# Nanobody variants against a barstar domain-containing protein

The target was a barstar (barnase inhibitor) domain-containing protein from Bacillota.

Target sequence: MNVKFSFDRVAVDRRGFTLEDVYRTIKNLFAAHGFPCISDDGVLAFEDKGHGDDFAVMWDIILSLLRSDWFLDCAASCVWEDENGVEDVLSQARETRRSVRQ

Starting nanobody, numbered sequentially along the chain: QVQLVESGGGLVQAGGSLRLSCAASGFTFSRNINAWFRRAPGKEREFVAAILLSGRSTFYTDSVKGRFTISRDHAKNTVSLQMNSLRPEDTAVYYCATLSLADAYTYWGQGTRVTVSA

Folding the sequences together gives this model.
Amino acid sequence: MNVKFSFDRVAVDRRGFTLEDVYRTIKNLFAAHGFPCISDDGVLAFEDKGHGDDFAVMWDIILSLLRSDWFLDCAASCVWEDENGVEDVLSQARETRRSVRQ
Amino acid sequence: QVQLVESGGGLVQAGGSLRLSCAASGFTFSRNINAWFRRAPGKEREFVAAILLSGRSTFYTDSVKGRFTISRDHAKNTVSLQMNSLRPEDTAVYYCATLSLADAYTYWGQGTRVTVSA
């Protein structure tokens, strides 16, 4: 299972960040729990380590990002992939929040 | 207010089966990640099983793969954990959890006790 991120450069710039700053922040969050970045060629990717608690730890990180206004402003995609398919996390989070707030 | 209530715990002999249920009020399971965790005496809470947003993706910790099945019933707004071939090491308090994308927060039930006797 893996999670992949991409960012909107215009939104990143508007926030006063660089794309490098954003990448570093995400990499540090995952690295603090032992998840190295496996790809950063325009899309950041992180995969599980084959441990039984990896699902819970990875989702705790994802939820912490979804609590962050800078992430919601700057993210272009957040996609979870496993052996059963693909889940568009960011679209689902945005859709759910619009329904609640209206 | 979000509330999760587990049921179905109890005492069972090794090799037996139990079905846990989790009922939700204040939200609908279909747009969240639903999971079961457990805490054995003297241990940290550990992940057991999860069912993702679409309901197509399920995950299990290695020790329960092939024995436990997580499912979701949209009509009843419930999440269940079918536990088969139970072992003494499965003895724990089992917690229902919902990872809410809307709130970016994990909601927890109060837990239901499962005891597996040798």

All structures and changes in binding were predicted computationally, and none was measured.

## Trial 1: p.Leu101Lys and p.Thr106Leu

The CDR3 changes p.Leu101Lys and p.Thr106Leu were predicted to weaken binding greatly. Binder Leu101 had rested against target Gln92 and Ala93, with a backbone hydrogen bond to Arg97, while binder Thr106 only grazed target Leu63. The variant could not be placed reliably, possibly because a charged lysine suited the leucine's site poorly. The starting nanobody remained the working design.

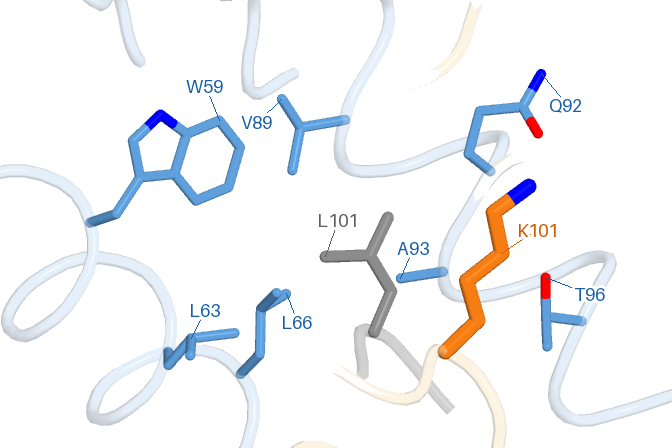
The p.Leu101Lys change is overlaid on the earlier pose near target Gln92 and Ala93, with the old side chain gray, the new one orange and target residues blue. These views use one predicted model apiece and draw its polar contacts as dashes; the text counts only contacts that most of the models share.

## Trial 2: p.Leu52Thr, p.Asp103Lys and p.Ala104Trp

With p.Leu52Thr in CDR2 and p.Asp103Lys and p.Ala104Trp in CDR3, the nanobody was predicted to bind worse. Its Leu52 had contacted target Phe55, Trp80 and Glu87. Its Ala104 had lain against target Leu66 and Arg67, and its Asp103 had brushed that arginine. No dependable pose emerged, leaving lost hydrophobic packing, charge repulsion and crowding as possible causes.

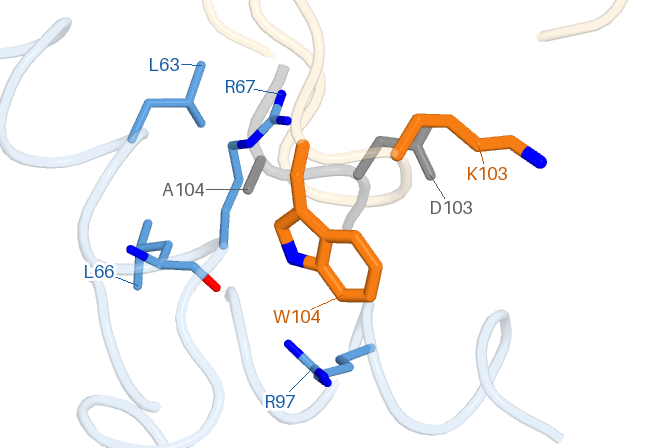
The p.Ala104Trp and p.Asp103Lys changes are shown with target Leu66 and Arg67.

## Trial 3: p.Leu52Trp and p.Ala104Asp

Combining p.Leu52Trp and p.Ala104Asp left the variant far behind in the prediction. Its position on the target was uncertain. Tryptophan may have been too bulky for the space beside target Phe55 and Trp80, or aspartate too polar to replace a methyl group against target Leu66.

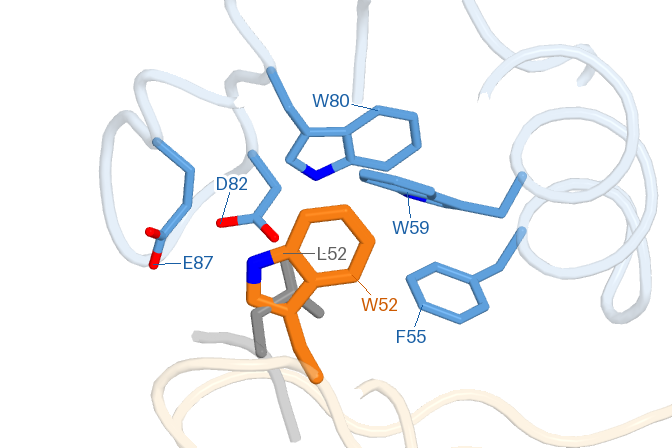
The p.Leu52Trp change is shown with target Phe55, Trp80 and Glu87.

## Trial 4: p.Leu52Val, p.Ser57Asp and p.Leu101Phe

Together, p.Leu52Val, p.Ser57Asp and p.Leu101Phe were expected to reduce affinity sharply. Binder Ser57, in CDR2, had hydrogen-bonded to target Asp82, so aspartate may have brought two negative charges together. Two of the binder's packing leucines also changed shape, however, and there was no trustworthy pose to distinguish these effects.

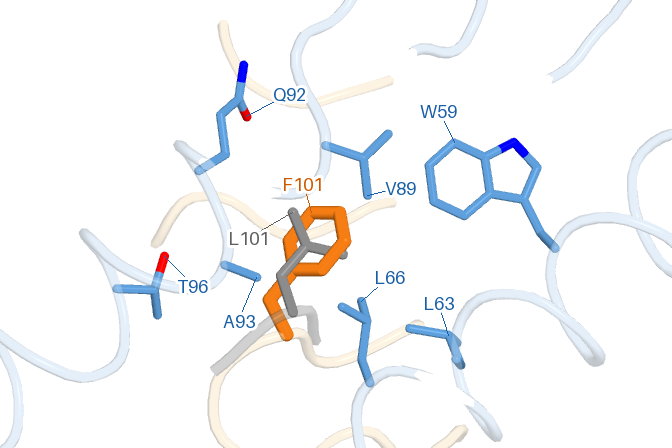
The p.Leu101Phe change is shown with target Leu66, Gln92 and Ala93.

## Trial 5: p.Arg56His and p.Leu101Glu

The pair p.Arg56His and p.Leu101Glu was predicted to be very harmful. Binder Arg56, in CDR2, had only skimmed target Asn84, making the loss of the well-packed binder Leu101 the likelier cause. As with lysine at that position, the complex could not be modelled with confidence.

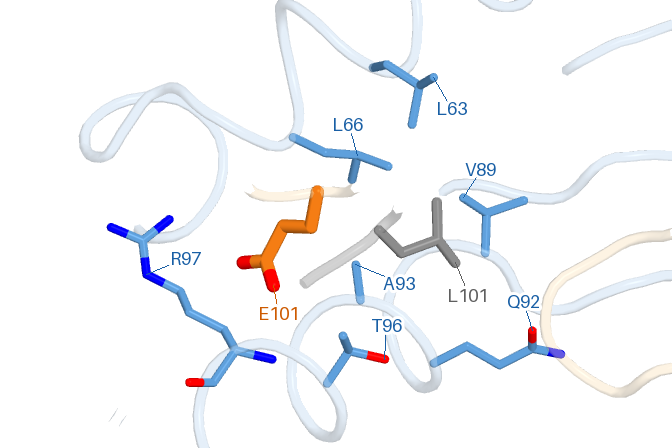
The p.Leu101Glu change is shown with target Gln92, Ala93 and Arg97.

## Trial 6: p.Phe59Met and p.Ala104Gly

The variant carrying p.Phe59Met in CDR2 and p.Ala104Gly in CDR3 was predicted to bind better and became the working design. Binder Met59 kept the contacts with target Phe55 and Asp82 but lost Met1 and Trp80. Binder Gly104 retained the backbone hydrogen bond to target Arg67 while giving up alanine's packing against Leu66 and Arg67. These losses did not explain the gain, although glycine's flexibility may have eased strain in the loop.

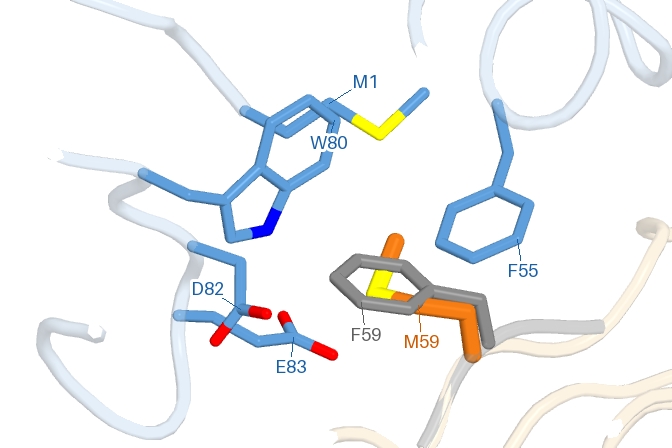
The p.Phe59Met change is shown with target Met1, Phe55, Trp80 and Asp82.

## Trial 7: p.Ser100Arg and p.Ala102Gly

In CDR3, p.Ser100Arg and p.Ala102Gly were predicted to weaken binding. Binder position 100 stayed in marginal contact with target Leu63. Binder Leu101 gained packing against target Leu66, but both it and position 102 lost their backbone hydrogen bonds to target Arg97. Loosening that attachment probably outweighed the new contact.

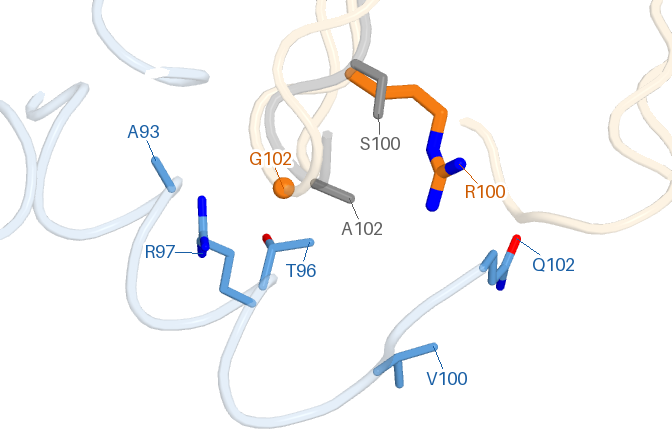
The p.Ala102Gly and p.Ser100Arg changes are shown with target Ala93, Thr96 and Arg97.

## Trial 8: p.Arg31Ser and p.Ser100Ala

The changes p.Arg31Ser in CDR1 and p.Ser100Ala in CDR3 were predicted to be harmless, but offered no clear gain and were not retained. Binder Arg31 had formed a hydrogen bond to target Gln92 and a salt bridge with Glu95, whereas serine merely brushed target Thr96. Binder Ala100, like its predecessor, scarcely met target Leu63. The arginine's polar contacts apparently contributed little, as often happens where water competes for them.

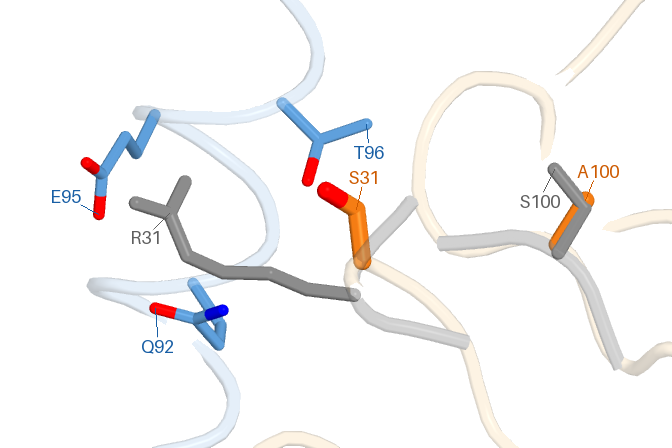
The p.Arg31Ser and p.Ser100Ala changes are shown with target Gln92, Glu95 and Thr96.

## Trial 9: p.Leu53Val, p.Met59Phe and p.Ala102Leu

Together, p.Leu53Val, p.Met59Phe and p.Ala102Leu were expected to enhance affinity greatly, and all three entered the working design. Binder Phe59 recovered its contacts with target Met1 and Trp80. Binder Leu102 kept the backbone bond to target Arg97 and added packing along the helix at Thr96, Arg97 and Val100. In CDR2, Val53 still met target Gln92 but no longer Glu87, and binder Ile33 lost its packing against target Phe55. The restored ring and the longer side chain at 102 plausibly outweighed these losses, though neither was tested alone.

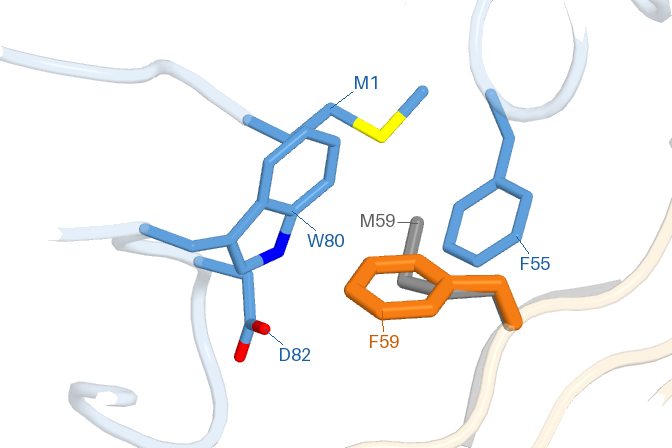
The p.Met59Phe change is shown with target Met1, Phe55, Trp80 and Asp82.

## Trial 10: p.Thr58Ser and p.Leu101Ile

The variant with p.Thr58Ser in CDR2 and p.Leu101Ile in CDR3 came out behind in the prediction. Binder Ser58 formed a backbone hydrogen bond to target Asn84, which threonine had hardly reached. Binder Ile101 preserved leucine's contacts and added target Leu66. The contacts therefore did not account for the decline.

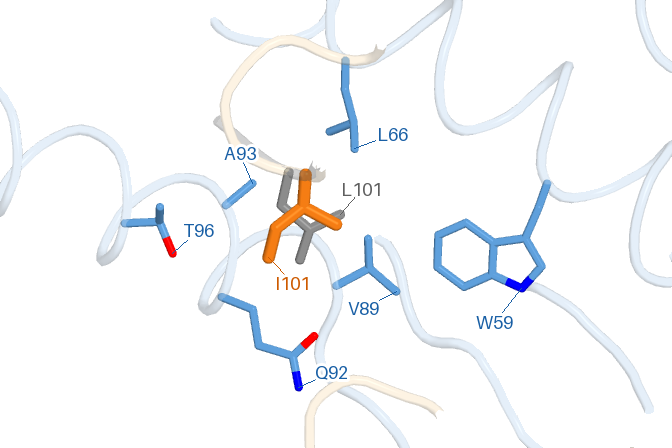
The p.Leu101Ile change is shown with target Leu66, Gln92 and Ala93.

## Trial 11: p.Ser54Asn and p.Tyr105Trp

With p.Ser54Asn in CDR2 and p.Tyr105Trp in CDR3, the nanobody was predicted to bind far worse. Its Asn54 lost serine's hydrogen bonds to target Glu87, and its Trp105 lost tyrosine's packing against target Arg67. Binder Phe37, Leu52 and Val53 also ceased to pack against target Ala56, Glu87 and Gln92, respectively. Although binder Asp62 gained a hydrogen bond to the backbone of target Gly52, the scattered losses suggested a broadly disturbed fit.

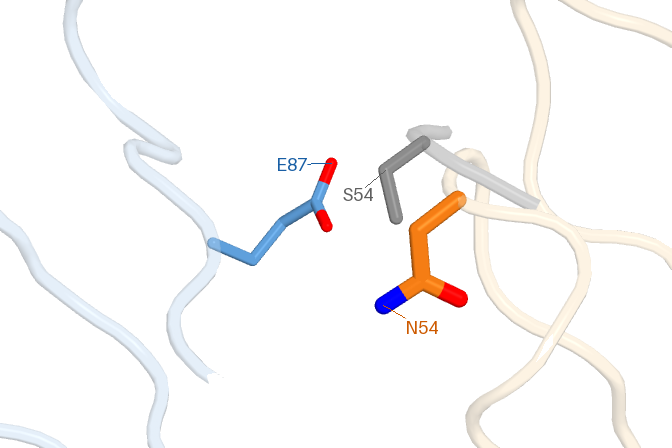
The p.Ser54Asn change is shown with target Glu87.

## Trial 12: p.Ala50Val and p.Leu99Met

Introducing p.Ala50Val in CDR2 and p.Leu99Met in CDR3 was predicted to weaken binding severely. Binder Val50 lay against target Phe55, as alanine had, while binder Met99 kept target Leu63 but lost Trp59. Either the missing contact with the tryptophan or crowding by valine could have been responsible.

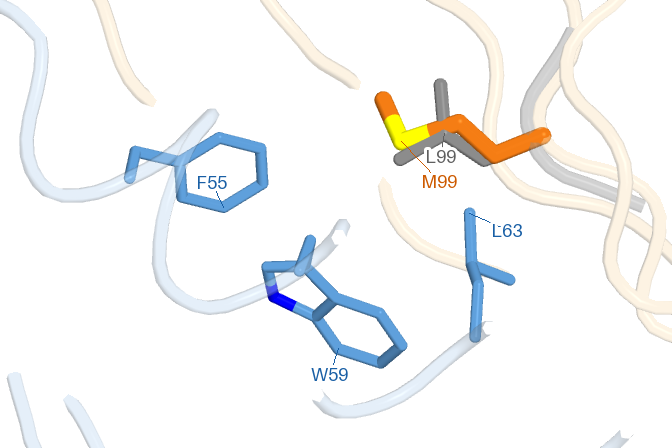
The p.Leu99Met change is shown with target Phe55, Trp59 and Leu63.

## Trial 13: p.Arg31Asn, p.Ala50Leu and p.Val53Tyr

The combination of p.Arg31Asn, p.Ala50Leu and p.Val53Tyr came out far behind in the prediction. Binder position 31 was peripheral before and after. Binder positions 47, 50 and 52 all lost their packing against target Phe55, and binder Phe37 lost target Ala56, suggesting that leucine at 50 was too large.

New contacts did not compensate. Binder Tyr53 packed against and hydrogen-bonded to target Glu87, binder Arg56 met target Asn84 and formed a salt bridge with Glu87, and binder Phe47 reached target Asp53.

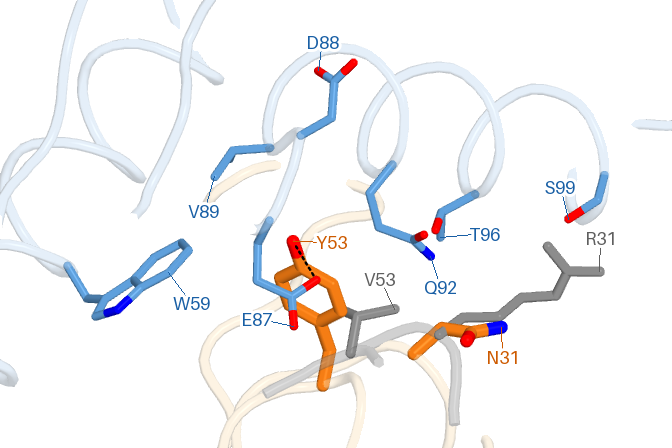
The p.Val53Tyr and p.Arg31Asn changes are shown with target Glu87, Gln92 and Thr96.

## Trial 14: p.Ser57Asn, p.Leu102Ala and p.Gly104Ala

The changes p.Ser57Asn, p.Leu102Ala and p.Gly104Ala were expected to reduce affinity greatly. Binder Asn57 exchanged the hydrogen bond to target Asp82 for one to Glu87, packing there and against Asn84 and Gly85. Binder Ala102 kept only its backbone bond to target Arg97. Binder Ala104 regained packing against target Leu66 and Arg67, but binder Tyr105 lost its packing against that arginine. The result was consistent with a preference for leucine at 102 and glycine at 104, without isolating either.

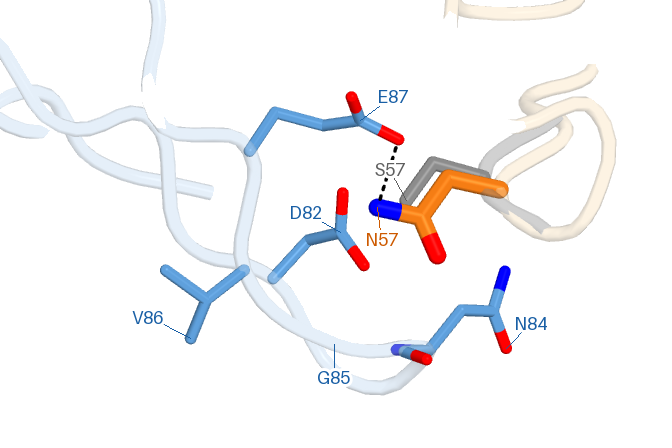
The p.Ser57Asn change is shown with target Asp82, Asn84, Gly85 and Glu87.

## Trial 15: p.Val53Tyr and p.Leu101Trp

Pairing p.Val53Tyr with p.Leu101Trp was predicted to be harmful. Binder Tyr53 added packing against target Glu87, and binder Ile33 and Phe47 also gained contacts. Binder Trp101 reached target Trp59 and Val89 but gave up Ala93 and the backbone bond to Arg97. Binder Leu99 lost target Trp59, and binder Ser54 lost its backbone bond to target Glu87. The larger rings appeared to displace more useful interactions than they supplied.

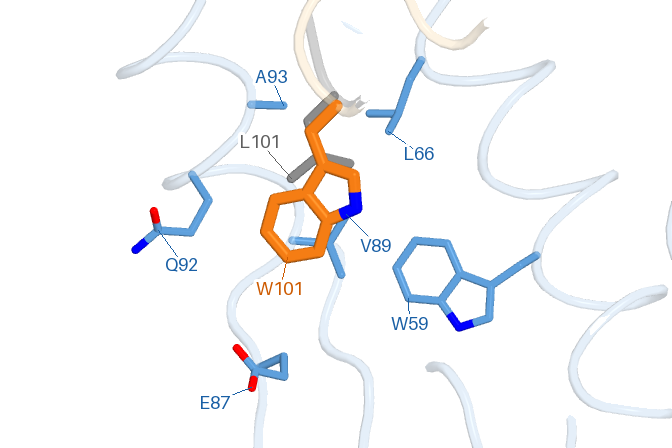
The p.Leu101Trp change is shown with target Trp59, Val89 and Gln92.

## Trial 16: p.Ile33Pro and p.Ser54Asn

Pairing p.Ile33Pro in CDR1 with p.Ser54Asn was predicted to strengthen binding, and both were retained. Binder Pro33 rested against target Trp59, as isoleucine had. Binder Asn54 kept the hydrogen bonds to target Glu87 and also packed against it. In the binder framework, Phe47 gained contacts with target Gly52 and Asp53, and binder Asp62 bonded to the backbone of that glycine. Because the same asparagine had lost its hydrogen bonds alongside p.Tyr105Trp, its fit seemed to depend on the accompanying change.

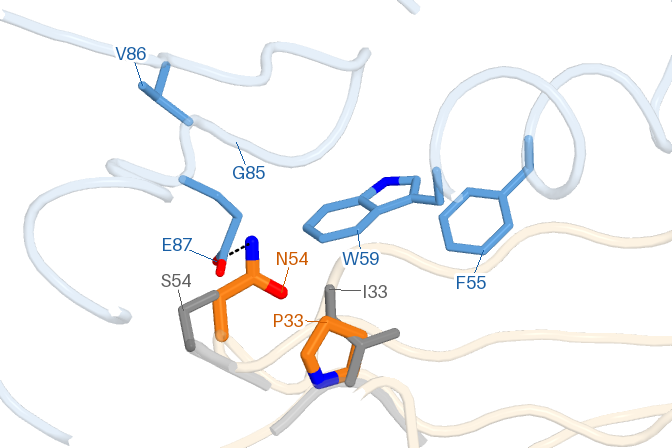
The p.Ser54Asn and p.Ile33Pro changes are shown with target Phe55, Trp59 and Glu87.

## Combined changes: p.Ile33Pro, p.Leu53Val, p.Ser54Asn, p.Ala102Leu and p.Ala104Gly

The trial 16 variant was the best of the series. It was predicted to bind far better than the starting nanobody, and its interface was modelled with confidence.

Final sequence: QVQLVESGGGLVQAGGSLRLSCAASGFTFSRNPNAWFRRAPGKEREFVAAILVNGRSTFYTDSVKGRFTISRDHAKNTVSLQMNSLRPEDTAVYYCATLSLLDGYTYWGQGTRVTVSA

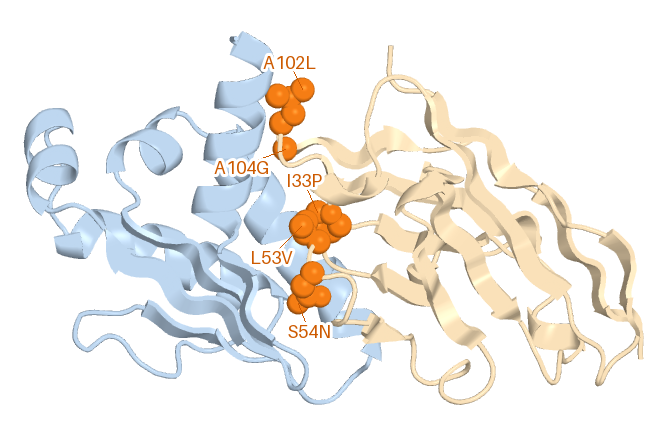
The final complex is shown with the target pale blue, the binder pale orange and the side chains that differ from the start as orange spheres.

The predictions favored hydrophobic cover for the target surface around Phe55, Ala56, Trp59 and Trp80. The binder supplied it with phenylalanines at 37, 47 and 59, leucines at 52 and 99, proline at 33 and a small alanine at 50. Beside this patch, they favored neutral hydrogen-bond donors facing acidic residues, with binder Asn54 or Ser54 at target Glu87 and binder Ser57 at target Asp82. A compact binder Val53 sufficed against target Gln92.

In CDR3, the favored arrangement placed leucines at 101 and 102 along the target helix from Gln92 to Val100, with both backbones bonded to target Arg97. Binder Gly104 and Tyr105 engaged target Arg67 through a backbone bond and ring packing.

Since every trial combined changes, the substitutions to avoid were inferred. The predictions disfavored variants that enlarged binder position 50, replaced binder Leu52, Ser57 or Leu101, or placed large rings at 53 or 104. Extra contacts elsewhere did not make up for losing the packing around target Phe55 or the backbone bonds to target Arg97.